# Substitutions in a minibinder against serine O-acetyltransferase

Target, serine O-acetyltransferase from Alteromonadales (possibly a single domain): MKKESSVIRLYRLANYFYRKDYKGIARVLTRVLRLLFSAEIPASCYLGCGVELKHGGLGIVLHDNLQVGENTVIYQNVTIGGREQHGTPKIGKGVYIGAGACILGNVIVGDGARIGASSVVLKDVVEGTTVVGNPARQVEK

Starting binder, 67 residues: DDEEDEDELEELREELVYQFVDQIERTTARAERAGKMDDPDFVAEFIQHIERQLDDALAKYLALVLA

Here is the predicted structure of the unmutated complex.
């Protein structure tokens, strides 16, 4: 049995209070998280079981209400954000998001996708595929 | 070595944050069993409790890092 990292445990505590509508408490805990880990992980996010934020989430910035499927791994300095208020990105299960990648806009990243380091993802990513670059493009086999 | 120092600091942070979260979880469970989370005065005091627990964790961290 693997215990979750402390950044994830703190996020889950903030999320618990957020879902119970104790938004003041959730906000304080999210500020504590930002202070201790230098990460912006909104309490409103839905991070599935087994999600990992590598390097204590250092430099990670997540969008409000972001959905991340179980067992997805997010490396440091990843930004997952909105683009012109077009809704929340959705990240599937078992996704790998390399360090420094940006996922911007109303983007769906399919289960098992792999996003290369420093890639800029502006369009949906097909499940099980690998994308790299800026703008990110699918890697040919 | 720099890699050993980083591992020790990360482990310290992990332990201190775990203790912090554990304390808040225990306080939450007691408050929920007593039905106090619906009382806004209690919630305000609970936020102050979180702040005190944070202060304690930071003081421990700084004492160990600066020793």
């Amino acid at each position: 049995m693997k215990k979750e990292s402390s950044v994830i445990r703190l996020y889950r505590l903030a999320n618990y209070f957020y879902r119970k509508d104790y938004k003041g408490i959730a906000r304080v805990l999210t500020r504590v998280l930002r202070l201790l880990f230098s990460a912006e992980i909104p309490a409103s996010c839905y991070l599935g079981c087994g999600v990992e934020l590598k390097h204590g989430g250092l430099g990670i910035v997540l969008h409000d209400n972001l959905q991340v499927g179980e067992n997805t791994v997010i490396y440091q300095n990843v930004t997952i954000g909105g683009r012109e208020q077009h809704g929340t990105p959705k990240i599937g299960k078992g996704v790998y998001i390399g360090a420094g990648a940006c996922i911007l806009g109303n983007v769906i990243v399919g289960d098992g996708a792999r996003i290369g380091a420093s890639s800029v993802v502006l369009k949906d990513v097909v499940e099980g595929t690998t994308v790299v670059g800026n703008p990110a493009r699918q890697v040919e086999k | 070595d720099d890699e050993e120092d980083e591992d020790e600091l990360e482990e310290l942070r992990e332990e201190l944050v775990y203790q912090f979260v554990d304390q808040i979880e225990r306080t939450t469970a007691r408050a929920e069993r007593a039905g106090k989370m619906d009382d806004p005065d209690f919630v305000a005091e609970f936020i102050q409790h979180i702040e005190r627990q944070l202060d304690d964790a930071l003081a421990k961290y700084l004492a160990l890092v600066l020793a």

The site was a mostly helical surface, with hydrophobic target residues L10, L13, F17, I25, L29, V32, L36 and F37 bordered by S6, R9, Y16 and Y22. The binder covered it with two helices and their connecting loop. All structures came from a model, and effects on binding were predicted by scoring them, not measured. Each step applied binder substitutions to the template, meaning the best design so far.

## Step 1

E14→K, F20→V and E32→L altered helix 1, and L54→N altered helix 2. E14 and E32 had hydrogen-bonded to target S6 and Y16, respectively. F20 had rested on target L10, L29 and V32, and L54 on target V32 and L36.

The modelled interface deteriorated, and the template was kept. The binder shifted, K14 found no stable partner, and V20 only grazed target L36. L32 met target Y16 and F17, while N54 retained target V32. Lost hydrogen bonds and aromatic packing may both have contributed.

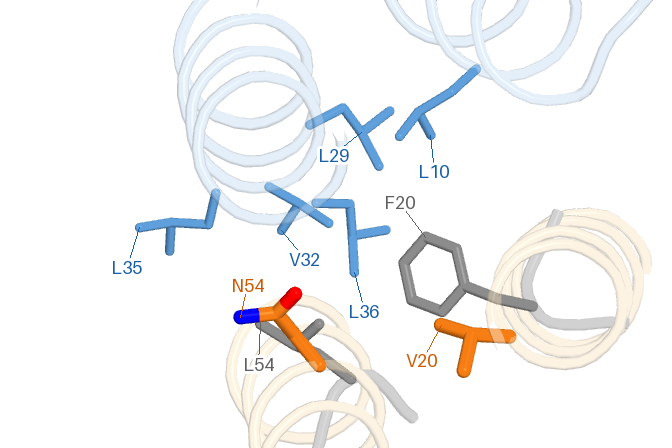
L54→N and F20→V near target L10, L29, V32, L35 and L36, with old side chains gray, new ones orange and target residues blue. Here and below, any dashes link polar atoms that lie close in one sampled model; the text counts only contacts that most of the models share.

## Step 2

Y18→N replaced a helix 1 tyrosine that had touched target K3, S6 and R9 and hydrogen-bonded to the backbone of target E4.

The substitution was predicted to strengthen binding and entered the template. N18 traded those contacts for a hydrogen bond to target R9. A compact amide probably suited this polar edge better than a bulky ring.

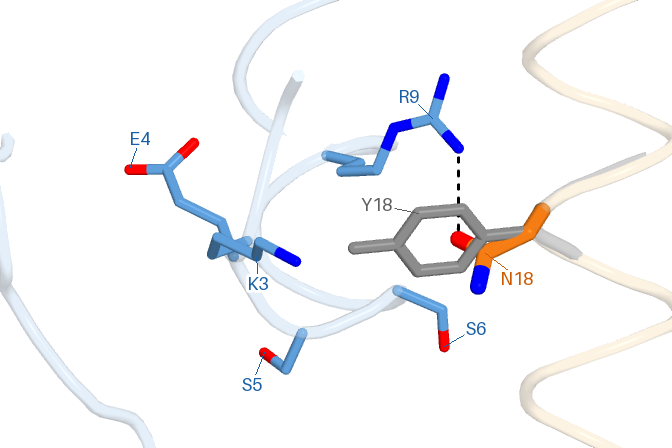
Y18→N beside target K3, E4, S5, S6 and R9.

## Step 3

F20→Y was paired with V43→I in helix 2. F20 had covered target L10, L29 and V32, and V43 had touched target I25.

The pair was superior by the score and was carried forward. Y20 retained only target V32, while I43 reached target Y22 as well as I25. The larger isoleucine may have filled space near the target loop, but neither substitution was tested alone.

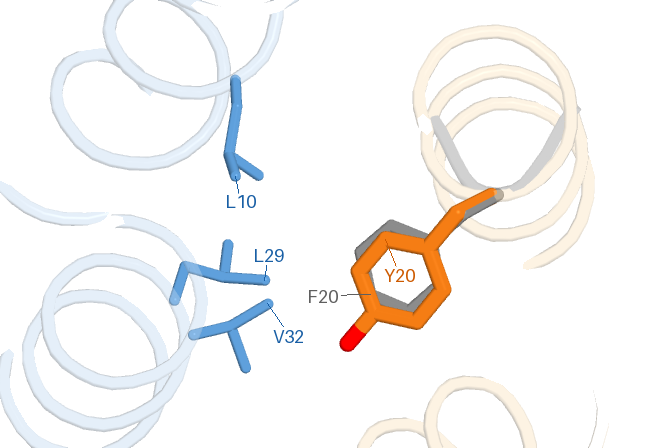
F20→Y with target L10, L29 and V32.

## Step 4

Helix 1 received V17→I, Y20→M, V21→Q and T28→L. On the target, V17 had contacted S6, L10 and F37; Y20 had met V32; V21 had lain against R9, L10 and L13; and T28 had touched F17.

The combination was computed to be unfavorable and was dropped. In a shifted pose, L28 spread across target L13, F17, I25 and L29, and Q21 hydrogen-bonded to the target S6 backbone. M20 moved to target L36, and neither I17 nor Q21 reached target L10. Losing the close fit of the valines plausibly outweighed the gains.

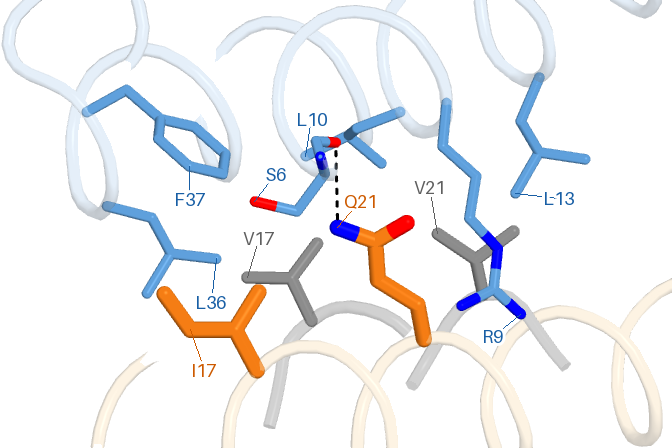
V21→Q and V17→I among target S6, R9, L10, L13, L36 and F37.

## Step 5

Helix 2 received F46→L, I47→E, L54→G and L58→I. F46 had contacted target F17 and I25, I47 target G24 and I25, and L54 target V32. L58 had only brushed target L36.

The modelled interface improved greatly, making this the template. I58 lay against target V32, L35 and L36, while G54 scarcely reached V32. L46 kept target I25, E47 kept target G24 and I25, and binder Y20 gained target L10 and L29. Less bulk at 46 and 54 may have let neighboring side chains settle in, although no single substitution could be credited.

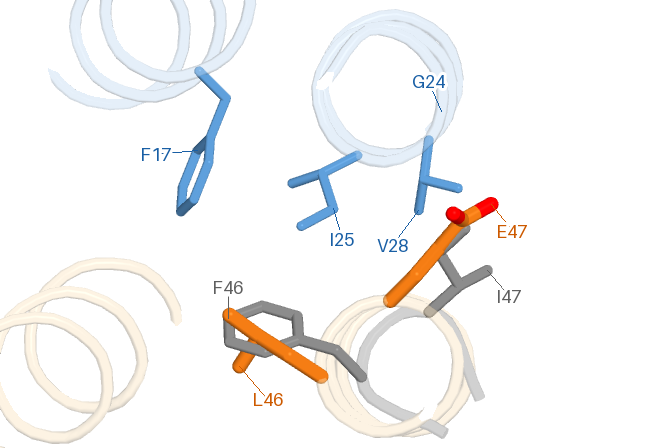
I47→E and F46→L near target F17, G24, I25 and V28.

## Step 6

E14→D, Y20→K, I24→L and G54→V came together. E14 had hydrogen-bonded to target S6, and Y20 had covered target L10, L29 and V32. I24 had touched target L13 and F17, and G54 had skimmed target V32.

This set was expected to reduce affinity and was not kept. K20 had no lasting contact, and D14 still bonded to target S6 but no longer to its backbone. L24 kept target L13, and V54 met target V28 and V32. Replacing a ring with a charge beside hydrophobic residues was a likely cost.

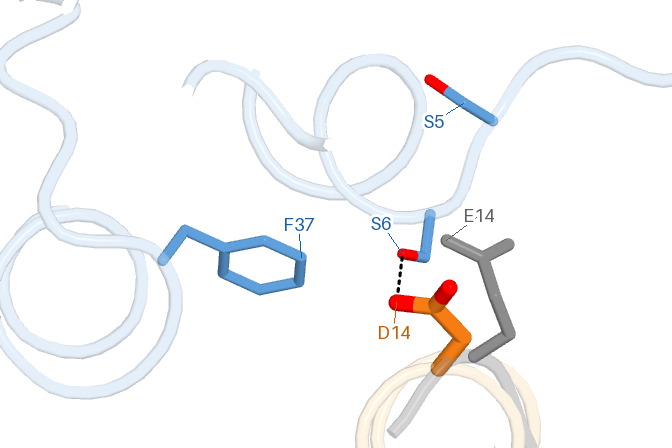
E14→D beside target S5, S6 and F37.

## Step 7

The substitutions were V21→E, L46→I, I50→D and E51→S. V21 had sat against target R9, L10 and L13, L46 against target I25, and I50 against target I25 and L29. E51 had touched target V28 and formed a salt bridge with target R31.

The variant was far inferior by the score, so the template stood. The model could not place it reliably, leaving its contacts unknown. Burying carboxylates at 21 and 50, away from water, would probably have been costly.

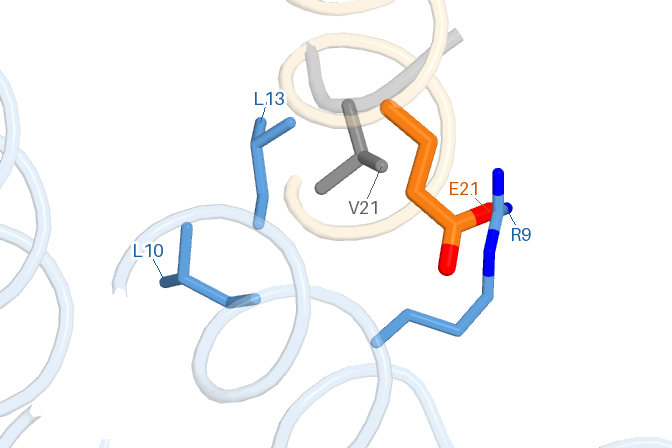
V21→E, overlaid on the template's pose, with target R9, L10 and L13.

## Step 8

V17→N and E47→N put an amide in each helix. V17 had contacted target S6, L10 and F37, and E47 had lain over target G24 and I25.

Predicted binding weakened sharply, and both were discarded. N17 kept only target F37, while N47 touched target V28 and hydrogen-bonded to target R31. Binder Y20 lost target L10 and L29, suggesting that the disturbance spread through the hydrophobic center.

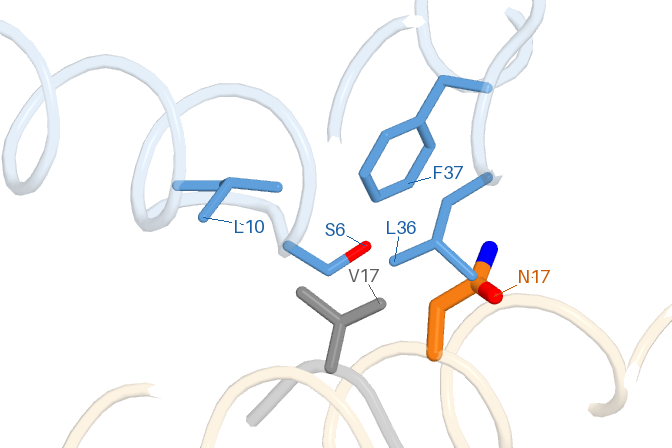
V17→N with target S6, L10, L36 and F37.

## Step 9

E3→H changed a residue near the binder's N-terminus that had no persistent target contact.

The substitution was computed to be about neutral and was not adopted. H3 also stayed clear of the target, which probably explained the tolerance.

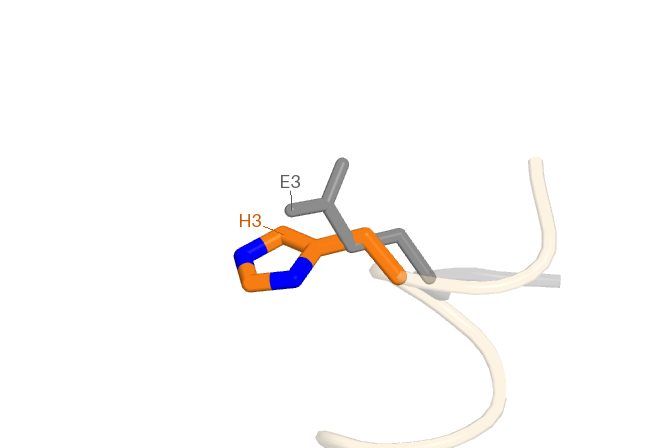
E3→H, with no target residue close enough to draw.

## Step 10

H49→D placed an acid on helix 2, where the histidine had not engaged the target.

Expected affinity was essentially unchanged, and the template remained. D49 found no partner either, presumably because it faced away from the site, unlike binder I50 beside it.

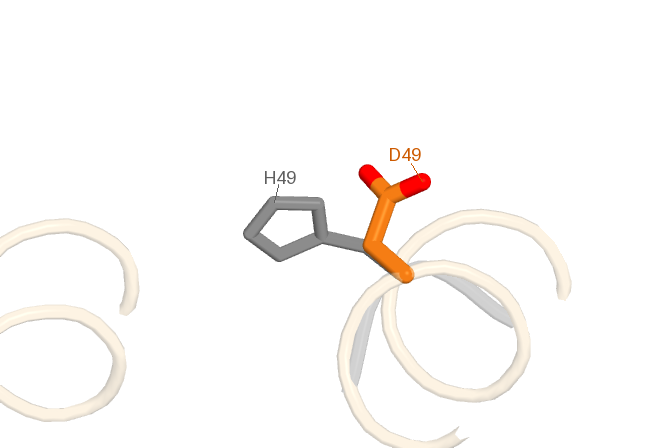
H49→D, with no target residue within drawing distance.

## Step 11

E10→D in helix 1 accompanied K36→L in the binder's loop. Neither original residue had held a stable target contact.

The variant was about level by the score and was set aside. Neither new side chain engaged the target. Binder D55 lost its salt bridge to target R31, suggesting that this pairing alone was not essential.

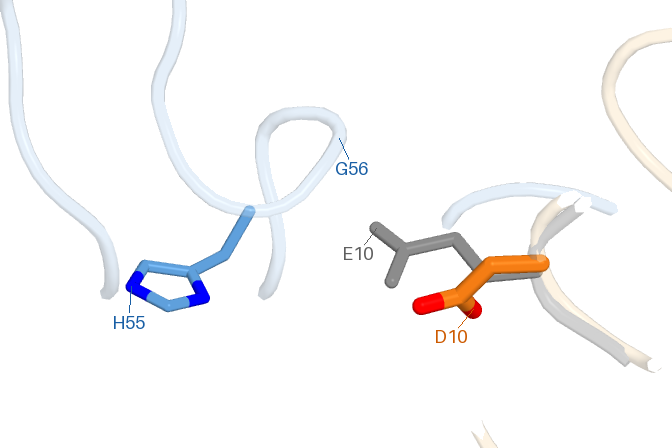
E10→D with target H55 and G56.

## Step 12

E47→F and G54→A added bulk to helix 2. E47 had rested on target G24 and I25, and G54 had lightly touched target V32.

The modelled interface deteriorated, leaving the template in place. F47 added target V28, and A54 made only glancing contacts. Binder E51 and D55 both lost their salt bridges to target R31, perhaps because the added bulk changed how the helix sat.

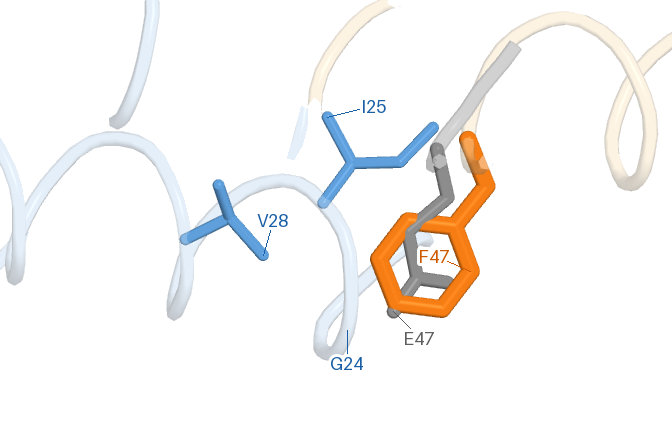
E47→F against target G24, I25 and V28.

## Step 13

I50→L and E51→Y changed neighbors on helix 2. I50 had contacted target I25 and L29, while E51 had touched target V28 and paired with target R31.

Predicted binding hardly changed, and the template was retained. L50 only skimmed target I25 and V28, but Y51 lay against target V28 and R31 and hydrogen-bonded to the arginine. These contacts may have offset the lost salt bridge and looser packing.

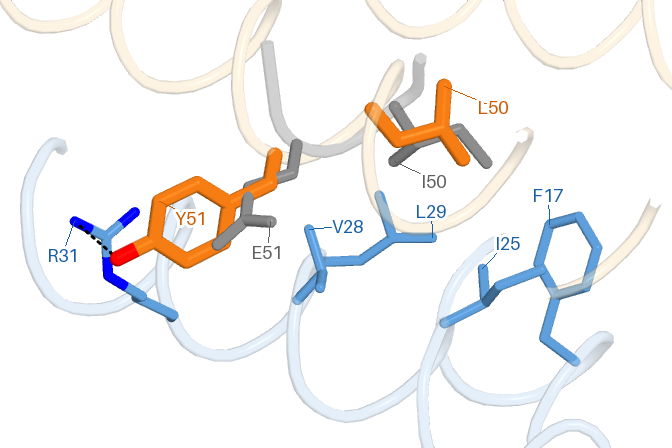
E51→Y and I50→L near target F17, I25, V28, L29 and R31.

## Step 14

V17→N and V21→D were combined with I43→L and E47→L. Between them, the valines had covered target S6, R9, L10, L13 and F37. I43 had touched target Y22, and E47 target G24 and I25.

The result was computed to be highly unfavorable and was discarded. No dependable binding geometry emerged. Polar groups facing target L10 were a plausible cause, consistent with steps 7 and 8, though the leucines could not be excluded.

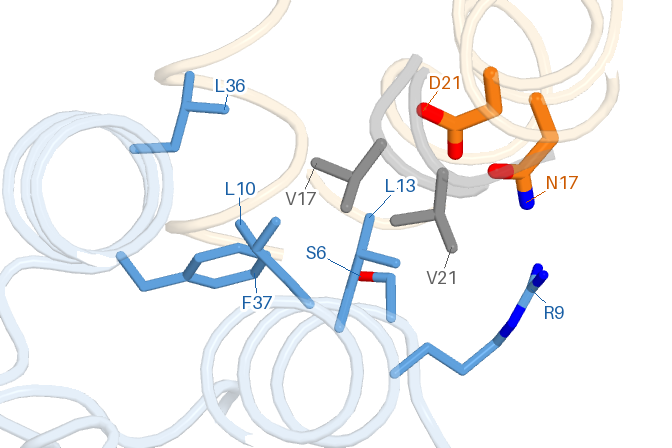
V17→N and V21→D, overlaid on the template's pose, near target S6, R9, L10, L13 and F37.

## Step 15

I24→L was tested alone, at a helix 1 position that had touched target L13 and F17.

The modelled interface held about steady, and the template kept I24. L24 contacted only target L13, while binder L46 and I50 picked up target F17. Neighboring hydrophobic residues apparently compensated for one another.

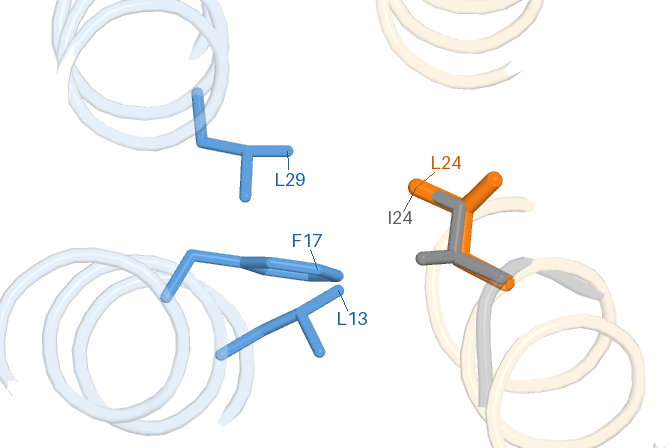
I24→L with target L13, F17 and L29.

## Step 16

Helix 2 received E47→L, I50→V, E51→A and D56→E. E47 had contacted target G24 and I25, I50 target I25 and L29, and E51 target V28 and R31. D56 had lacked a regular partner.

The set was expected to reduce affinity greatly and was not adopted. L47 and V50 merely grazed target V28 and V32, respectively, and A51 and E56 made no lasting contact. With the binder D55 salt bridge also gone, the helix had probably lost too much packing and charge pairing at once.

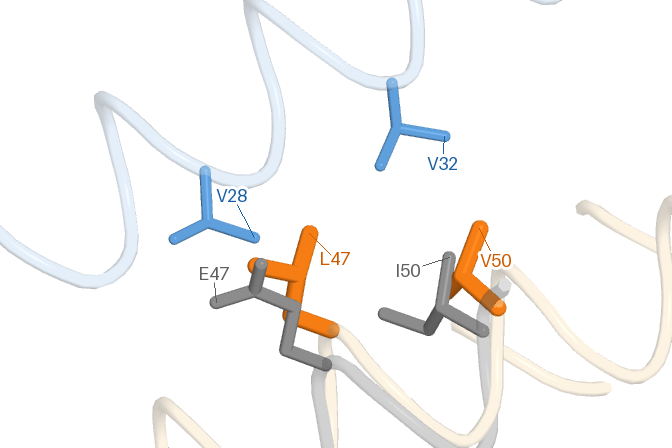
I50→V and E47→L near target V28 and V32, with the old binder overlaid on the new pose.

## The best design and the target's preferences

The best design came from step 5 and was far superior to the start by the score. It carried Y18→N, F20→Y, V43→I, F46→L, I47→E, L54→G and L58→I.

Final sequence: DDEEDEDELEELREELVNQYVDQIERTTARAERAGKMDDPDFIAELEQHIERQGDDAIAKYLALVLA

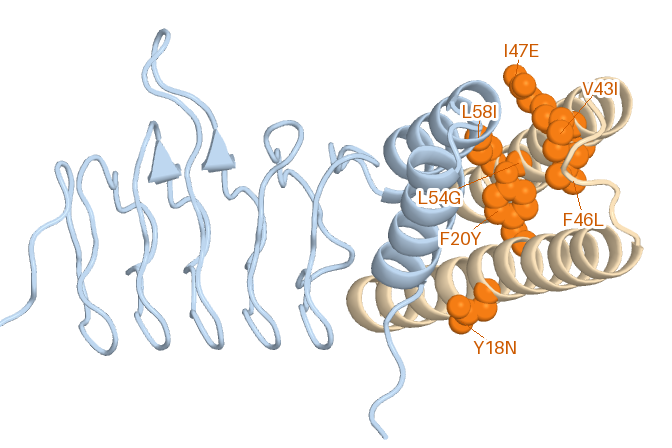
The final complex, with the target pale blue, the binder pale orange and side chains that differ from the start as orange spheres.

On binder helix 1, the predictions favored valines at 17 and 21 over target L10, an aromatic ring at 20, and isoleucine or leucine at 24. Polar residues lined the rim: E14 bonded to target S6, E32 to target Y16, and N18, D22 and E25 to target R9. Only Y18→N was shown to help in isolation, and most other preferences were inferred from grouped substitutions.

On helix 2, they favored aliphatic residues at 43, 46, 50 and 58, glutamate at 47, glycine at 54, and a partner for target R31, with either glutamate or tyrosine serving at 51. Substitutions at binder positions 3, 10, 36 and 49 made little difference. The predictions argued against polar or charged residues at 17, 21 and 50, removing the ring at 20, and stripping away the partners of target R31 together.